A binder for this bacteriocin immunity protein had to match a chemically mixed, mostly helical surface, where aliphatic and aromatic side chains lay among serines, carboxylates and lysines. The problem was to cover the nonpolar atoms without stripping water from neighbouring polar groups and leaving them unpaired. All structures and effects described here came from computation on modelled interfaces, and none was measured in the lab.

Target sequence: MDFTKEEKLLNAISKVYNEATIDDYPDLKEKLFLYSKEISEGKSVGEVSMKLSSFLGRYILKHKFGLPKSLIELQEIVSKESQVYRLSLI

Starting minibinder, 85 residues: SRPPTKAERILAAFLKFALHRATSQIAKELGISRKEARKHVAKIEKKVEKKLAKHLPQPKGNYYSAAQLDQVERMVDEEVEKVLA

The two are predicted to dock like this:
Amino acid sequence: MDFTKEEKLLNAISKVYNEATIDDYPDLKEKLFLYSKEISEGKSVGEVSMKLSSFLGRYILKHKFGLPKSLIELQEIVSKESQVYRLSLI
Amino acid sequence: SRPPTKAERILAAFLKFALHRATSQIAKELGISRKEARKHVAKIEKKVEKKLAKHLPQPKGNYYSAAQLDQVERMVDEEVEKVLA
């Protein structure tokens, strides 16, 4: 395999940020950029995924219409990484 | 010629994200299509890559530092400012 979990996550975030409608969601843009920097500097993918999953869960619930498919895909990725991380803490 | 390091692969992914942000900013500020904005961003990418090769030392580990990533972000933002001027 050639992609690290950092690269997979960064690419998924980048896909959301590349959406034409992303400018309608400035708070989402800010969080996505913040977490992309945290991942890139080597902070735990699991910890960042937990924070991002929590944010996205609340965000998707609040904005139930008009959200791009790429955001739902990102939520699926970070939810899975968050679950793996939480299990590793046991 | 050699395969990129883990740090270089992660930096490339981060740079790709920063350039997508620049595309959106230029398209919005100049009132042009994303396709036209990408033409500007392609030039920015080349300039930033040259600056990175000259001014961004390789990290000893698998990750560039937060300060180095801030430097990359500033390099992109400076080039965007020139386009918007």

In the starting model, the binder's first helix laid Ile10, Ala13, Phe14 and Phe17 across a target patch that included Leu10, Ile13, Tyr17 and Phe33. The binder's third helix and a loop added contacts around target Lys37, Ser40 and Glu41. Each trial mutated the best binder so far, called the reference, and was compared with it.

Trial 1 put glutamate in place of Lys6 and valine in place of Ile10, and predicted affinity fell sharply. In the reference's first helix, Lys6 had formed a salt bridge with target Glu6, while Ile10 had rested against target Glu6 and Ser40. The variant could not be placed reliably, so charge repulsion and looser packing were only plausible explanations.

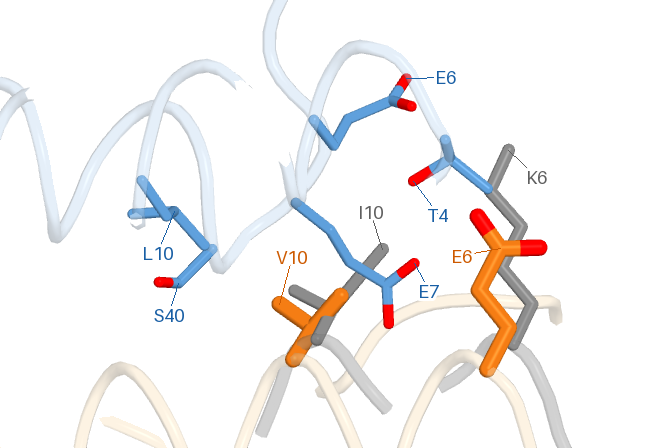
Glutamate in place of Lys6 and valine in place of Ile10 near target Thr4, Glu6 and Ser40, with old side chains gray, new ones orange and target residues blue. Throughout, dashed lines are the polar contacts of just the one model drawn; the description keeps to bonds found in a majority of the models.

In trial 2, glycine in place of Phe14, tyrosine in place of His20 and glutamine in place of Asp70 gave far lower predicted affinity. Phe14 had covered target Phe33, Lys37 and Ser40, His20 had hydrogen-bonded to target Ser14, and Asp70, on the third helix, had paired with target Lys37. No dependable binding mode emerged. Glycine could have both emptied the ring's space and loosened the helix, but its share was not separable.

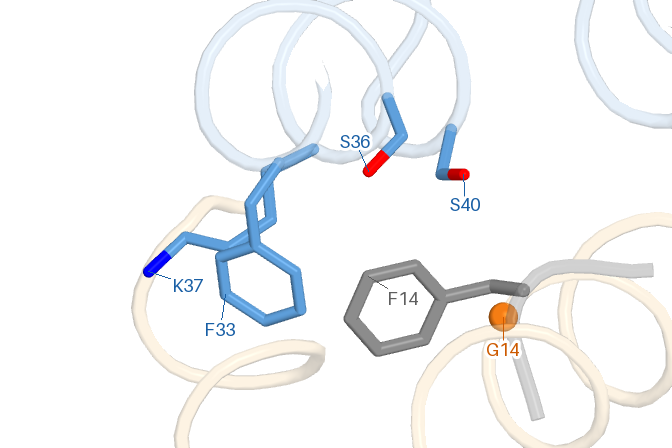
Glycine in place of Phe14, overlaid on the reference's pose beside target Phe33, Lys37 and Ser40.

Trial 3 used leucine in place of His20 and isoleucine in place of Leu52, and predicted affinity rose. Leu20 gave up the hydrogen bond but lay against target Ser14, Tyr17 and Asn18, adding nonpolar contact with the tyrosine. Position 52, in the second helix, had no lasting target contact before or after. Neither mutation could be credited alone, and both entered the new reference.

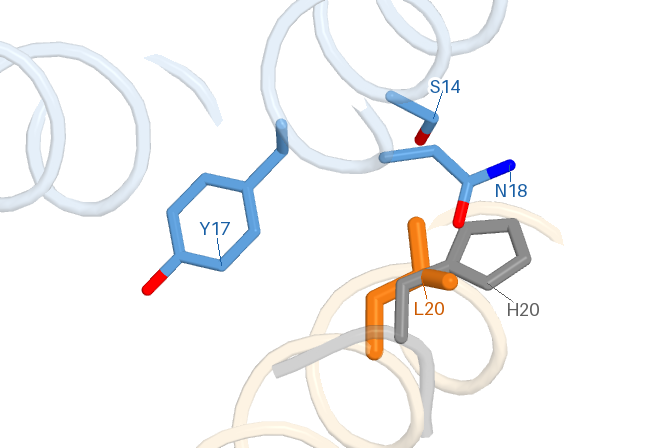
Leucine in place of His20, with target Ser14, Tyr17 and Asn18.

With glutamine in place of Phe14, arginine in place of Ser24 and histidine in place of Leu69, trial 4 had a strongly negative predicted effect. Leu69, on the third helix, had leaned on target Ser40 and Glu41, whereas Ser24 had only grazed target Asp23 and Lys29. The modelled complex was too uncertain to show new contacts, though making positions 14 and 69 more polar may have spoiled their packing.

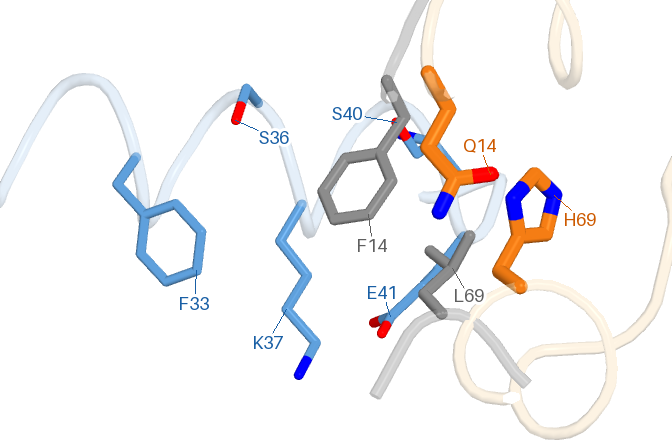
Glutamine in place of Phe14 and histidine in place of Leu69, near target Phe33, Lys37, Ser40 and Glu41.

Trial 5 put leucine in place of Ala18 and histidine in place of Leu20, leaving predicted affinity about level. Like the alanine, Leu18 hardly reached target Phe33. His20 met target Ser14 and Asn18 but missed Tyr17. Elsewhere, some added packing accompanied the loss of binder Glu73's salt bridge to target Lys37. The reference stayed, and the result cast doubt on any strong need for leucine at position 20.

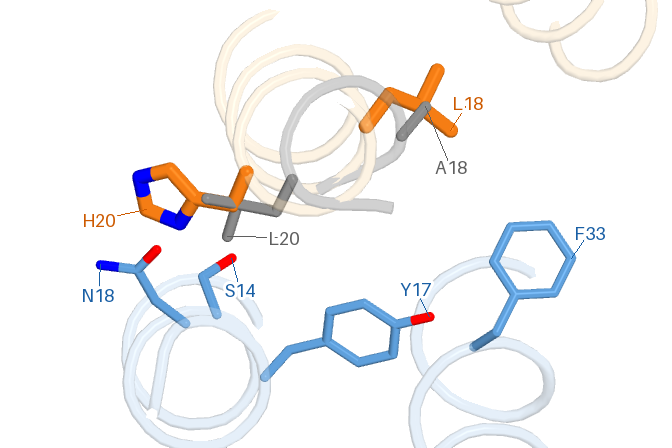
Leucine in place of Ala18 and histidine in place of Leu20, with target Ser14, Tyr17, Asn18 and Phe33.

For trial 6, phenylalanine in place of Arg9 and proline in place of Phe14 lowered predicted affinity greatly. Arg9 had made a salt bridge with target Glu7 and a hydrogen bond to the backbone of target Asp2, neither possible for a phenyl ring. Proline, lacking an amide hydrogen, may also have disrupted the first helix. No trustworthy arrangement of the complex was available to check either idea.

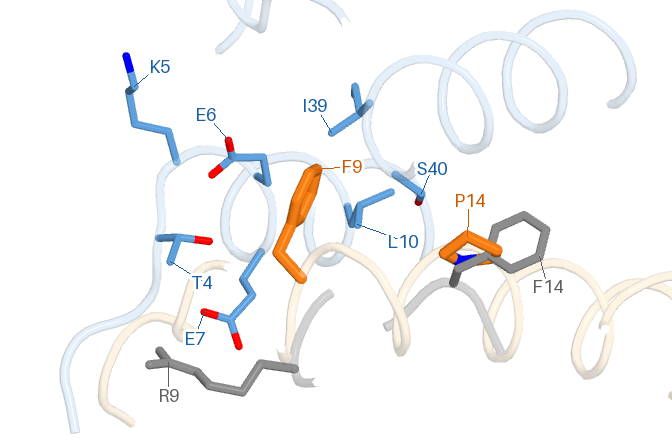
Phenylalanine in place of Arg9 and proline in place of Phe14, superimposed on the reference's pose near target Glu7, Leu10 and Ser40.

Trial 7 combined leucine in place of Phe14, valine in place of Arg34 and phenylalanine in place of Tyr63, and the predicted effect was negative. Leu14 retained the old ring's target neighbours. Val34, however, lost the second helix's salt bridge to target Asp23, and Phe63 kept the loop's packing without its hydrogen bond to target Glu6. Those polar losses offered a reasonable explanation, although leucine might also have fitted less well.

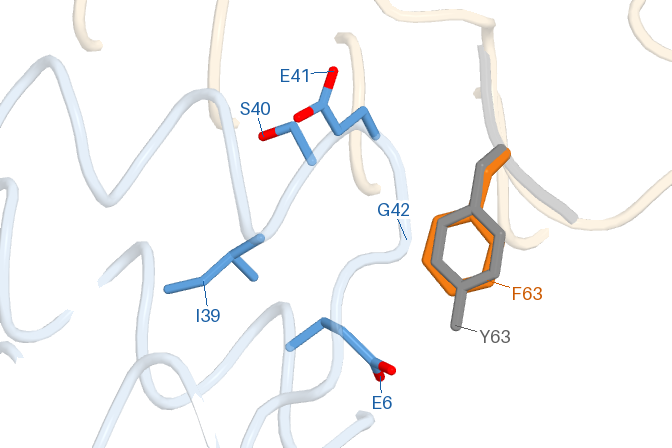
Phenylalanine in place of Tyr63, beside target Glu6, Glu41 and Gly42.

Trial 8 put isoleucine in place of Phe17, histidine in place of Leu20 and isoleucine in place of Arg21, and predicted affinity rose sharply. Ile17 kept contact with target Ile13, Ser14, Tyr17 and Phe33, exchanging Leu32 and Ser36 for Leu10. His20 regained its hydrogen bond to target Ser14, and Ile21 covered target Tyr17 and Phe33 as arginine had. Compact branched side chains may have nested better against this partly aromatic patch, but no single mutation was isolated. All three were carried forward in the new reference.

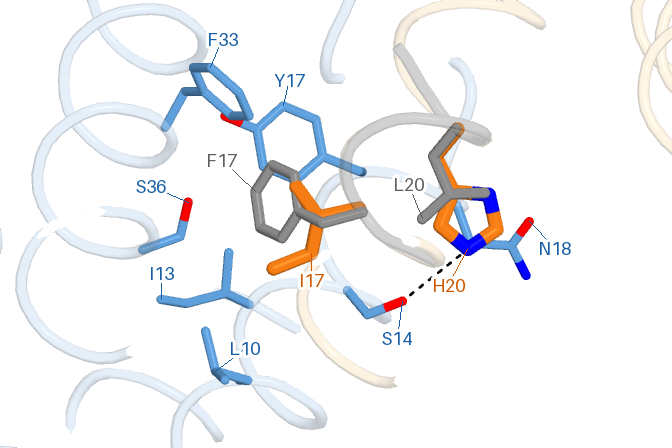
Isoleucine in place of Phe17 and histidine in place of Leu20, with target Leu10, Ile13, Ser14, Tyr17 and Phe33.

Valine in place of Ile17, phenylalanine in place of Tyr63 and asparagine in place of Asp70 gave trial 9 lower predicted affinity. The shorter Val17 no longer reached target Leu10, and Phe63 again lacked the hydrogen bond to target Glu6. Position 70 stayed at the fringe of target Lys37. Binder Lys6 also lost its salt bridge and His20 its hydrogen bond, so the cost may have been spread widely.

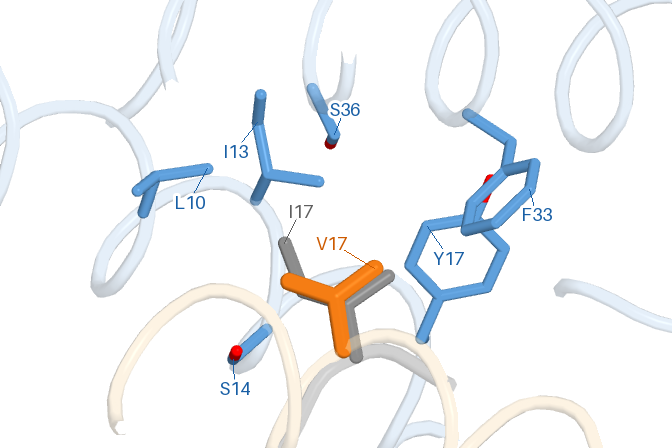
Valine in place of Ile17, among target Leu10, Ile13, Tyr17 and Phe33.

Trial 10 tested alanine in place of Lys6, threonine in place of His20 and isoleucine in place of Arg34, and predicted affinity fell. Ala6 and Ile34 made no persistent contact, removing salt bridges to target Glu6 and Asp23. Thr20 still touched target Tyr17 and Asn18 but lost the bond to Ser14. Together, these changes suggested that polar pairing around the hydrophobic patch was useful.

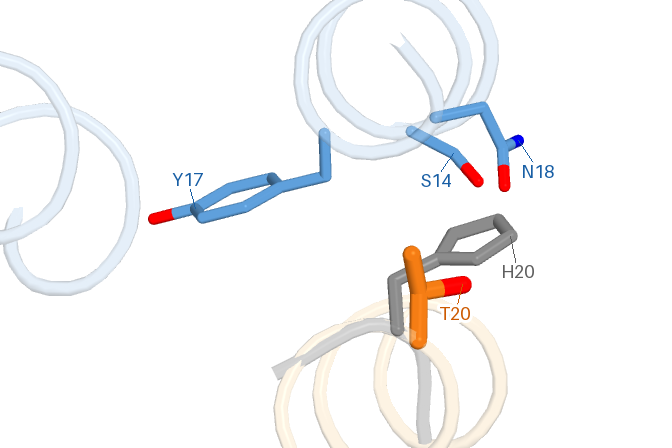
Threonine in place of His20, facing target Ser14, Tyr17 and Asn18.

In trial 11, lysine in place of Arg34 and leucine in place of Tyr64 had a negative predicted effect. Lys34 preserved the salt bridge to target Asp23 but lost arginine's contact with target Ala20. In the loop, where Tyr64 had scarcely met the target, Leu64 made a main-chain hydrogen bond to target Ser40, while binder Phe14 lost contact with that serine. This mix of gains and losses did not clearly explain the decline.

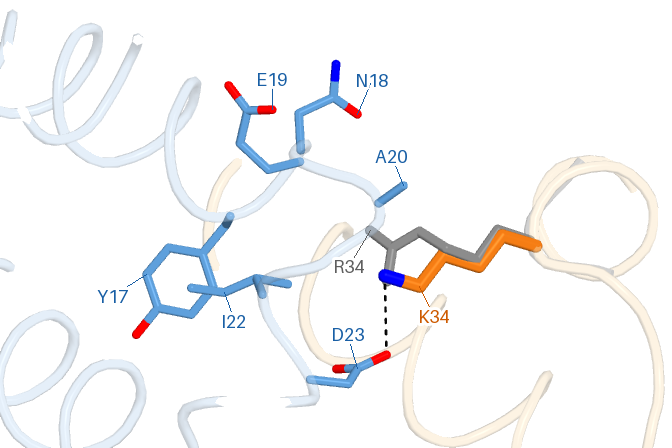
Lysine in place of Arg34, near target Ala20 and Asp23.

Trial 12 brought leucine in place of His20, glutamine in place of Arg38 and glutamate in place of Gln71, with an essentially neutral predicted effect. Leu20 lay against target Ser14 and Tyr17 without a hydrogen bond. Gln38 lost only a marginal approach to target Asn18, and position 71 remained out of contact. Leucine again seemed a workable alternative to histidine, but the reference was kept.

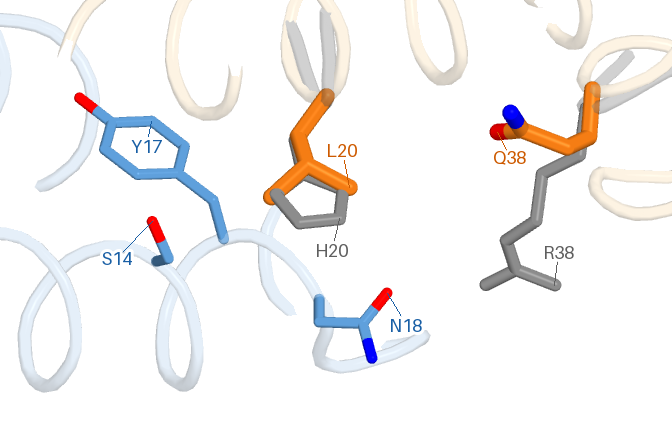
Leucine in place of His20 and glutamine in place of Arg38, with target Ser14, Tyr17 and Asn18.

With asparagine in place of Arg9, tyrosine in place of Ile21 and lysine in place of Tyr63, predicted affinity was far lower in trial 13. Asn9 hydrogen-bonded to target Glu7, but the salt bridge and the link to target Asp2 were gone. Tyr21 met target Tyr17 and Lys29, leaving Phe33, and Lys63 touched only target Gly42. Any of these retreats could have contributed.

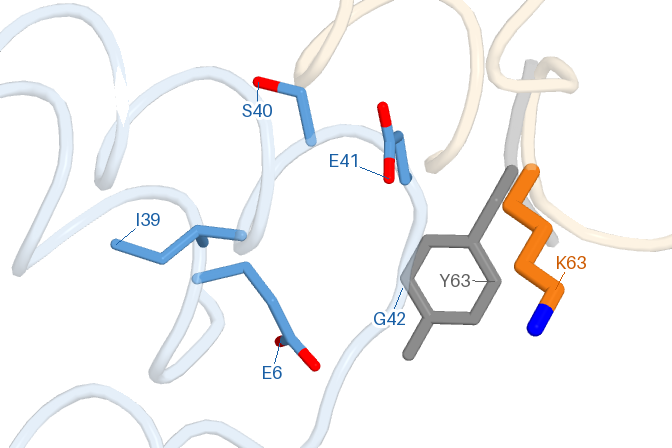
Lysine in place of Tyr63, near target Glu6, Glu41 and Gly42.

Trial 14 put leucine in place of Ile10, leucine in place of Arg38 and alanine in place of Leu69, and predicted affinity fell steeply. Binder Leu10 traded target Ser40 for Glu7, Ala69 touched target Lys37 instead of Ser40 and Glu41, and Leu38 made no stable contact. Uncovering target Ser40 was a plausible cost, as were contacts lost by binder Lys6, Arg9 and Ile17.

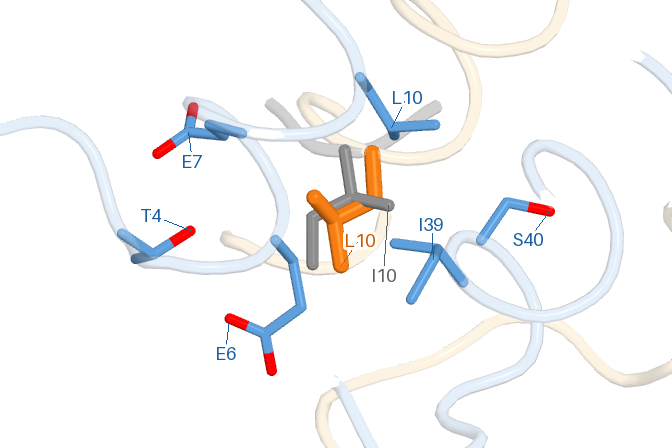
Leucine in place of Ile10, beside target Glu6, Glu7 and Ser40.

Tyrosine in place of Phe14 and arginine in place of Ile21 left predicted affinity about the same in trial 15, and the reference stood. Tyr14 still covered target Phe33, Lys37 and Ser40, and Arg21 lay against target Tyr17 and Phe33, presumably helped by its long hydrocarbon stem. Unless the two mutations offset each other, Ile21 was probably not the main source of trial 8's gain.

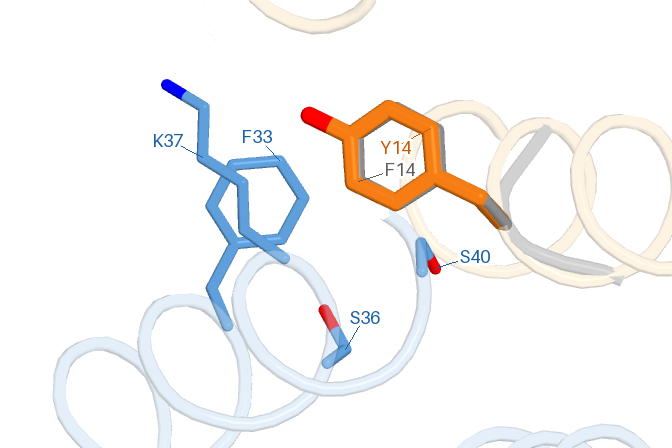
Tyrosine in place of Phe14, with target Phe33, Ser36, Lys37 and Ser40.

Trial 16 paired aspartate in place of Phe14 with isoleucine in place of His20, and predicted affinity was lower. Asp14 formed a salt bridge with target Lys37 and a hydrogen bond with target Ser40, but both it and binder Ile17 lost touch with target Phe33. Ile20 kept histidine's neighbours without its hydrogen bond, and binder Arg34 lost its contacts. The new polar bonds apparently did not repay these losses.

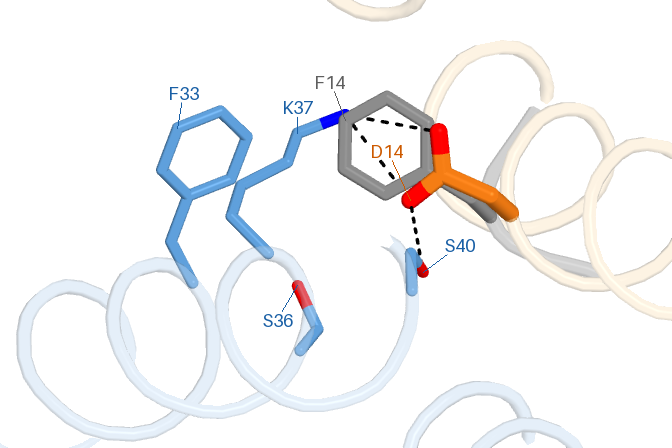
Aspartate in place of Phe14, near target Phe33, Lys37 and Ser40.

In trial 17, methionine in place of Tyr63 and lysine in place of Leu69 had a large negative predicted effect. Met63 lost the hydrogen bond to target Glu6 and the contact with target Glu41. Lys69 bonded to the backbone of target Ser40 but also left Glu41. Binder Asp70 now sat close to that glutamate, so repulsion may have compounded poorer packing.

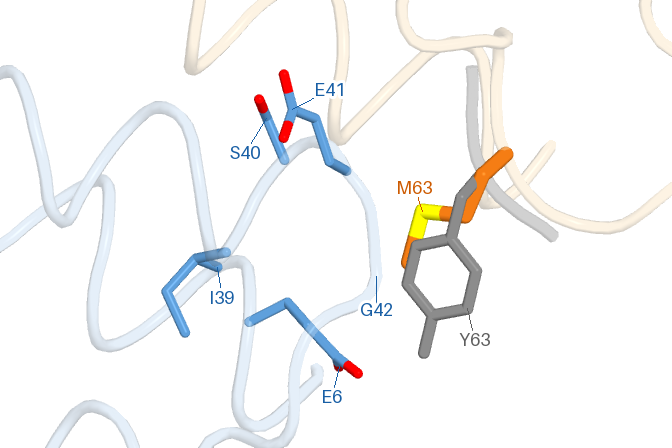
Methionine in place of Tyr63, with target Glu6, Glu41 and Gly42.

Trial 18 used isoleucine in place of Ala66 and alanine in place of Leu69, and predicted affinity was much lower. On the third helix, Ile66 reached target Lys37 and Glu41, where alanine had only skimmed the latter. Ala69, meanwhile, left target Glu41 and merely brushed Ser40. As in trial 14, shortening Leu69 looked costly, though an awkward fit of Ile66 could not be excluded.

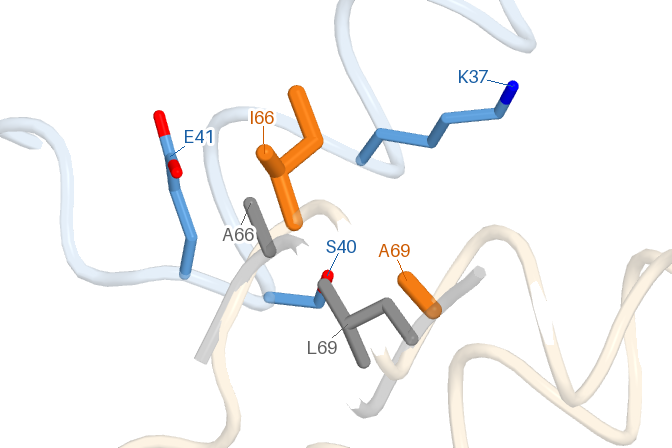
Isoleucine in place of Ala66 and alanine in place of Leu69, beside target Lys37, Ser40 and Glu41.

Trial 19 combined alanine in place of Arg9, arginine in place of Tyr63 and valine in place of Ala66, and predicted affinity fell a long way. Ala9 lost the bonds to target Asp2 and Glu7. Arg63 kept tyrosine's neighbours and formed a salt bridge with target Glu6, while Val66 settled against target Glu41. Losing Arg9 was the most visible damage, although its effect was not isolated.

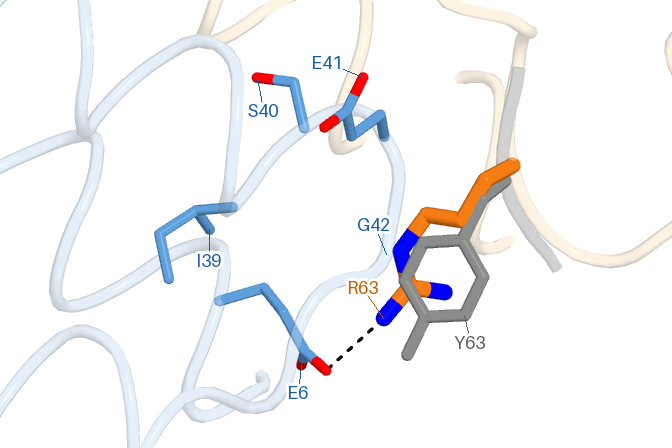
Arginine in place of Tyr63, facing target Glu6, Glu41 and Gly42.

The best design overall came from trial 8, with a confidently modelled interface and far higher predicted affinity than the start. It carried isoleucine in place of each of Phe17, Arg21 and Leu52, with position 20 back at histidine.

Final sequence: SRPPTKAERILAAFLKIALHIATSQIAKELGISRKEARKHVAKIEKKVEKKIAKHLPQPKGNYYSAAQLDQVERMVDEEVEKVLA

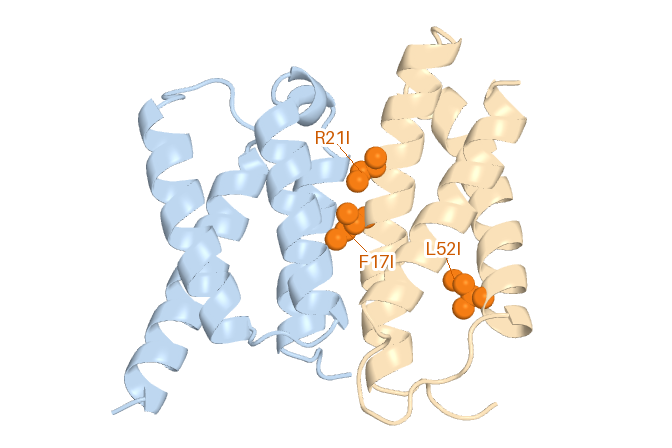
The whole final complex, with the target pale blue, the binder pale orange and side chains that differ from the start as orange spheres.

Since mutations always came in groups, the preferences at individual positions remained inferences. The predictions favored a nonpolar face on the binder's first helix: isoleucine at 17 against target Leu10, Ile13, Tyr17 and Phe33, isoleucine at 10 beside target Ser40, and phenylalanine or tyrosine at 14 over target Phe33 and Lys37. Binder position 20 accepted histidine or leucine, and 21 accepted isoleucine or arginine.

Around that face, they favored binder Lys6, Arg9 and Arg34 opposite target Glu6, Glu7 and Asp23, respectively, along with binder Tyr63 bonding to target Glu6 and binder Leu69 covering target Ser40 and Glu41. They argued against removing those positive charges, replacing Tyr63, putting helix-breaking or nonaromatic polar residues at 14, and making 69 small or polar. An extra salt bridge or hydrogen bond was not enough to raise predicted affinity when established contacts were lost along with it.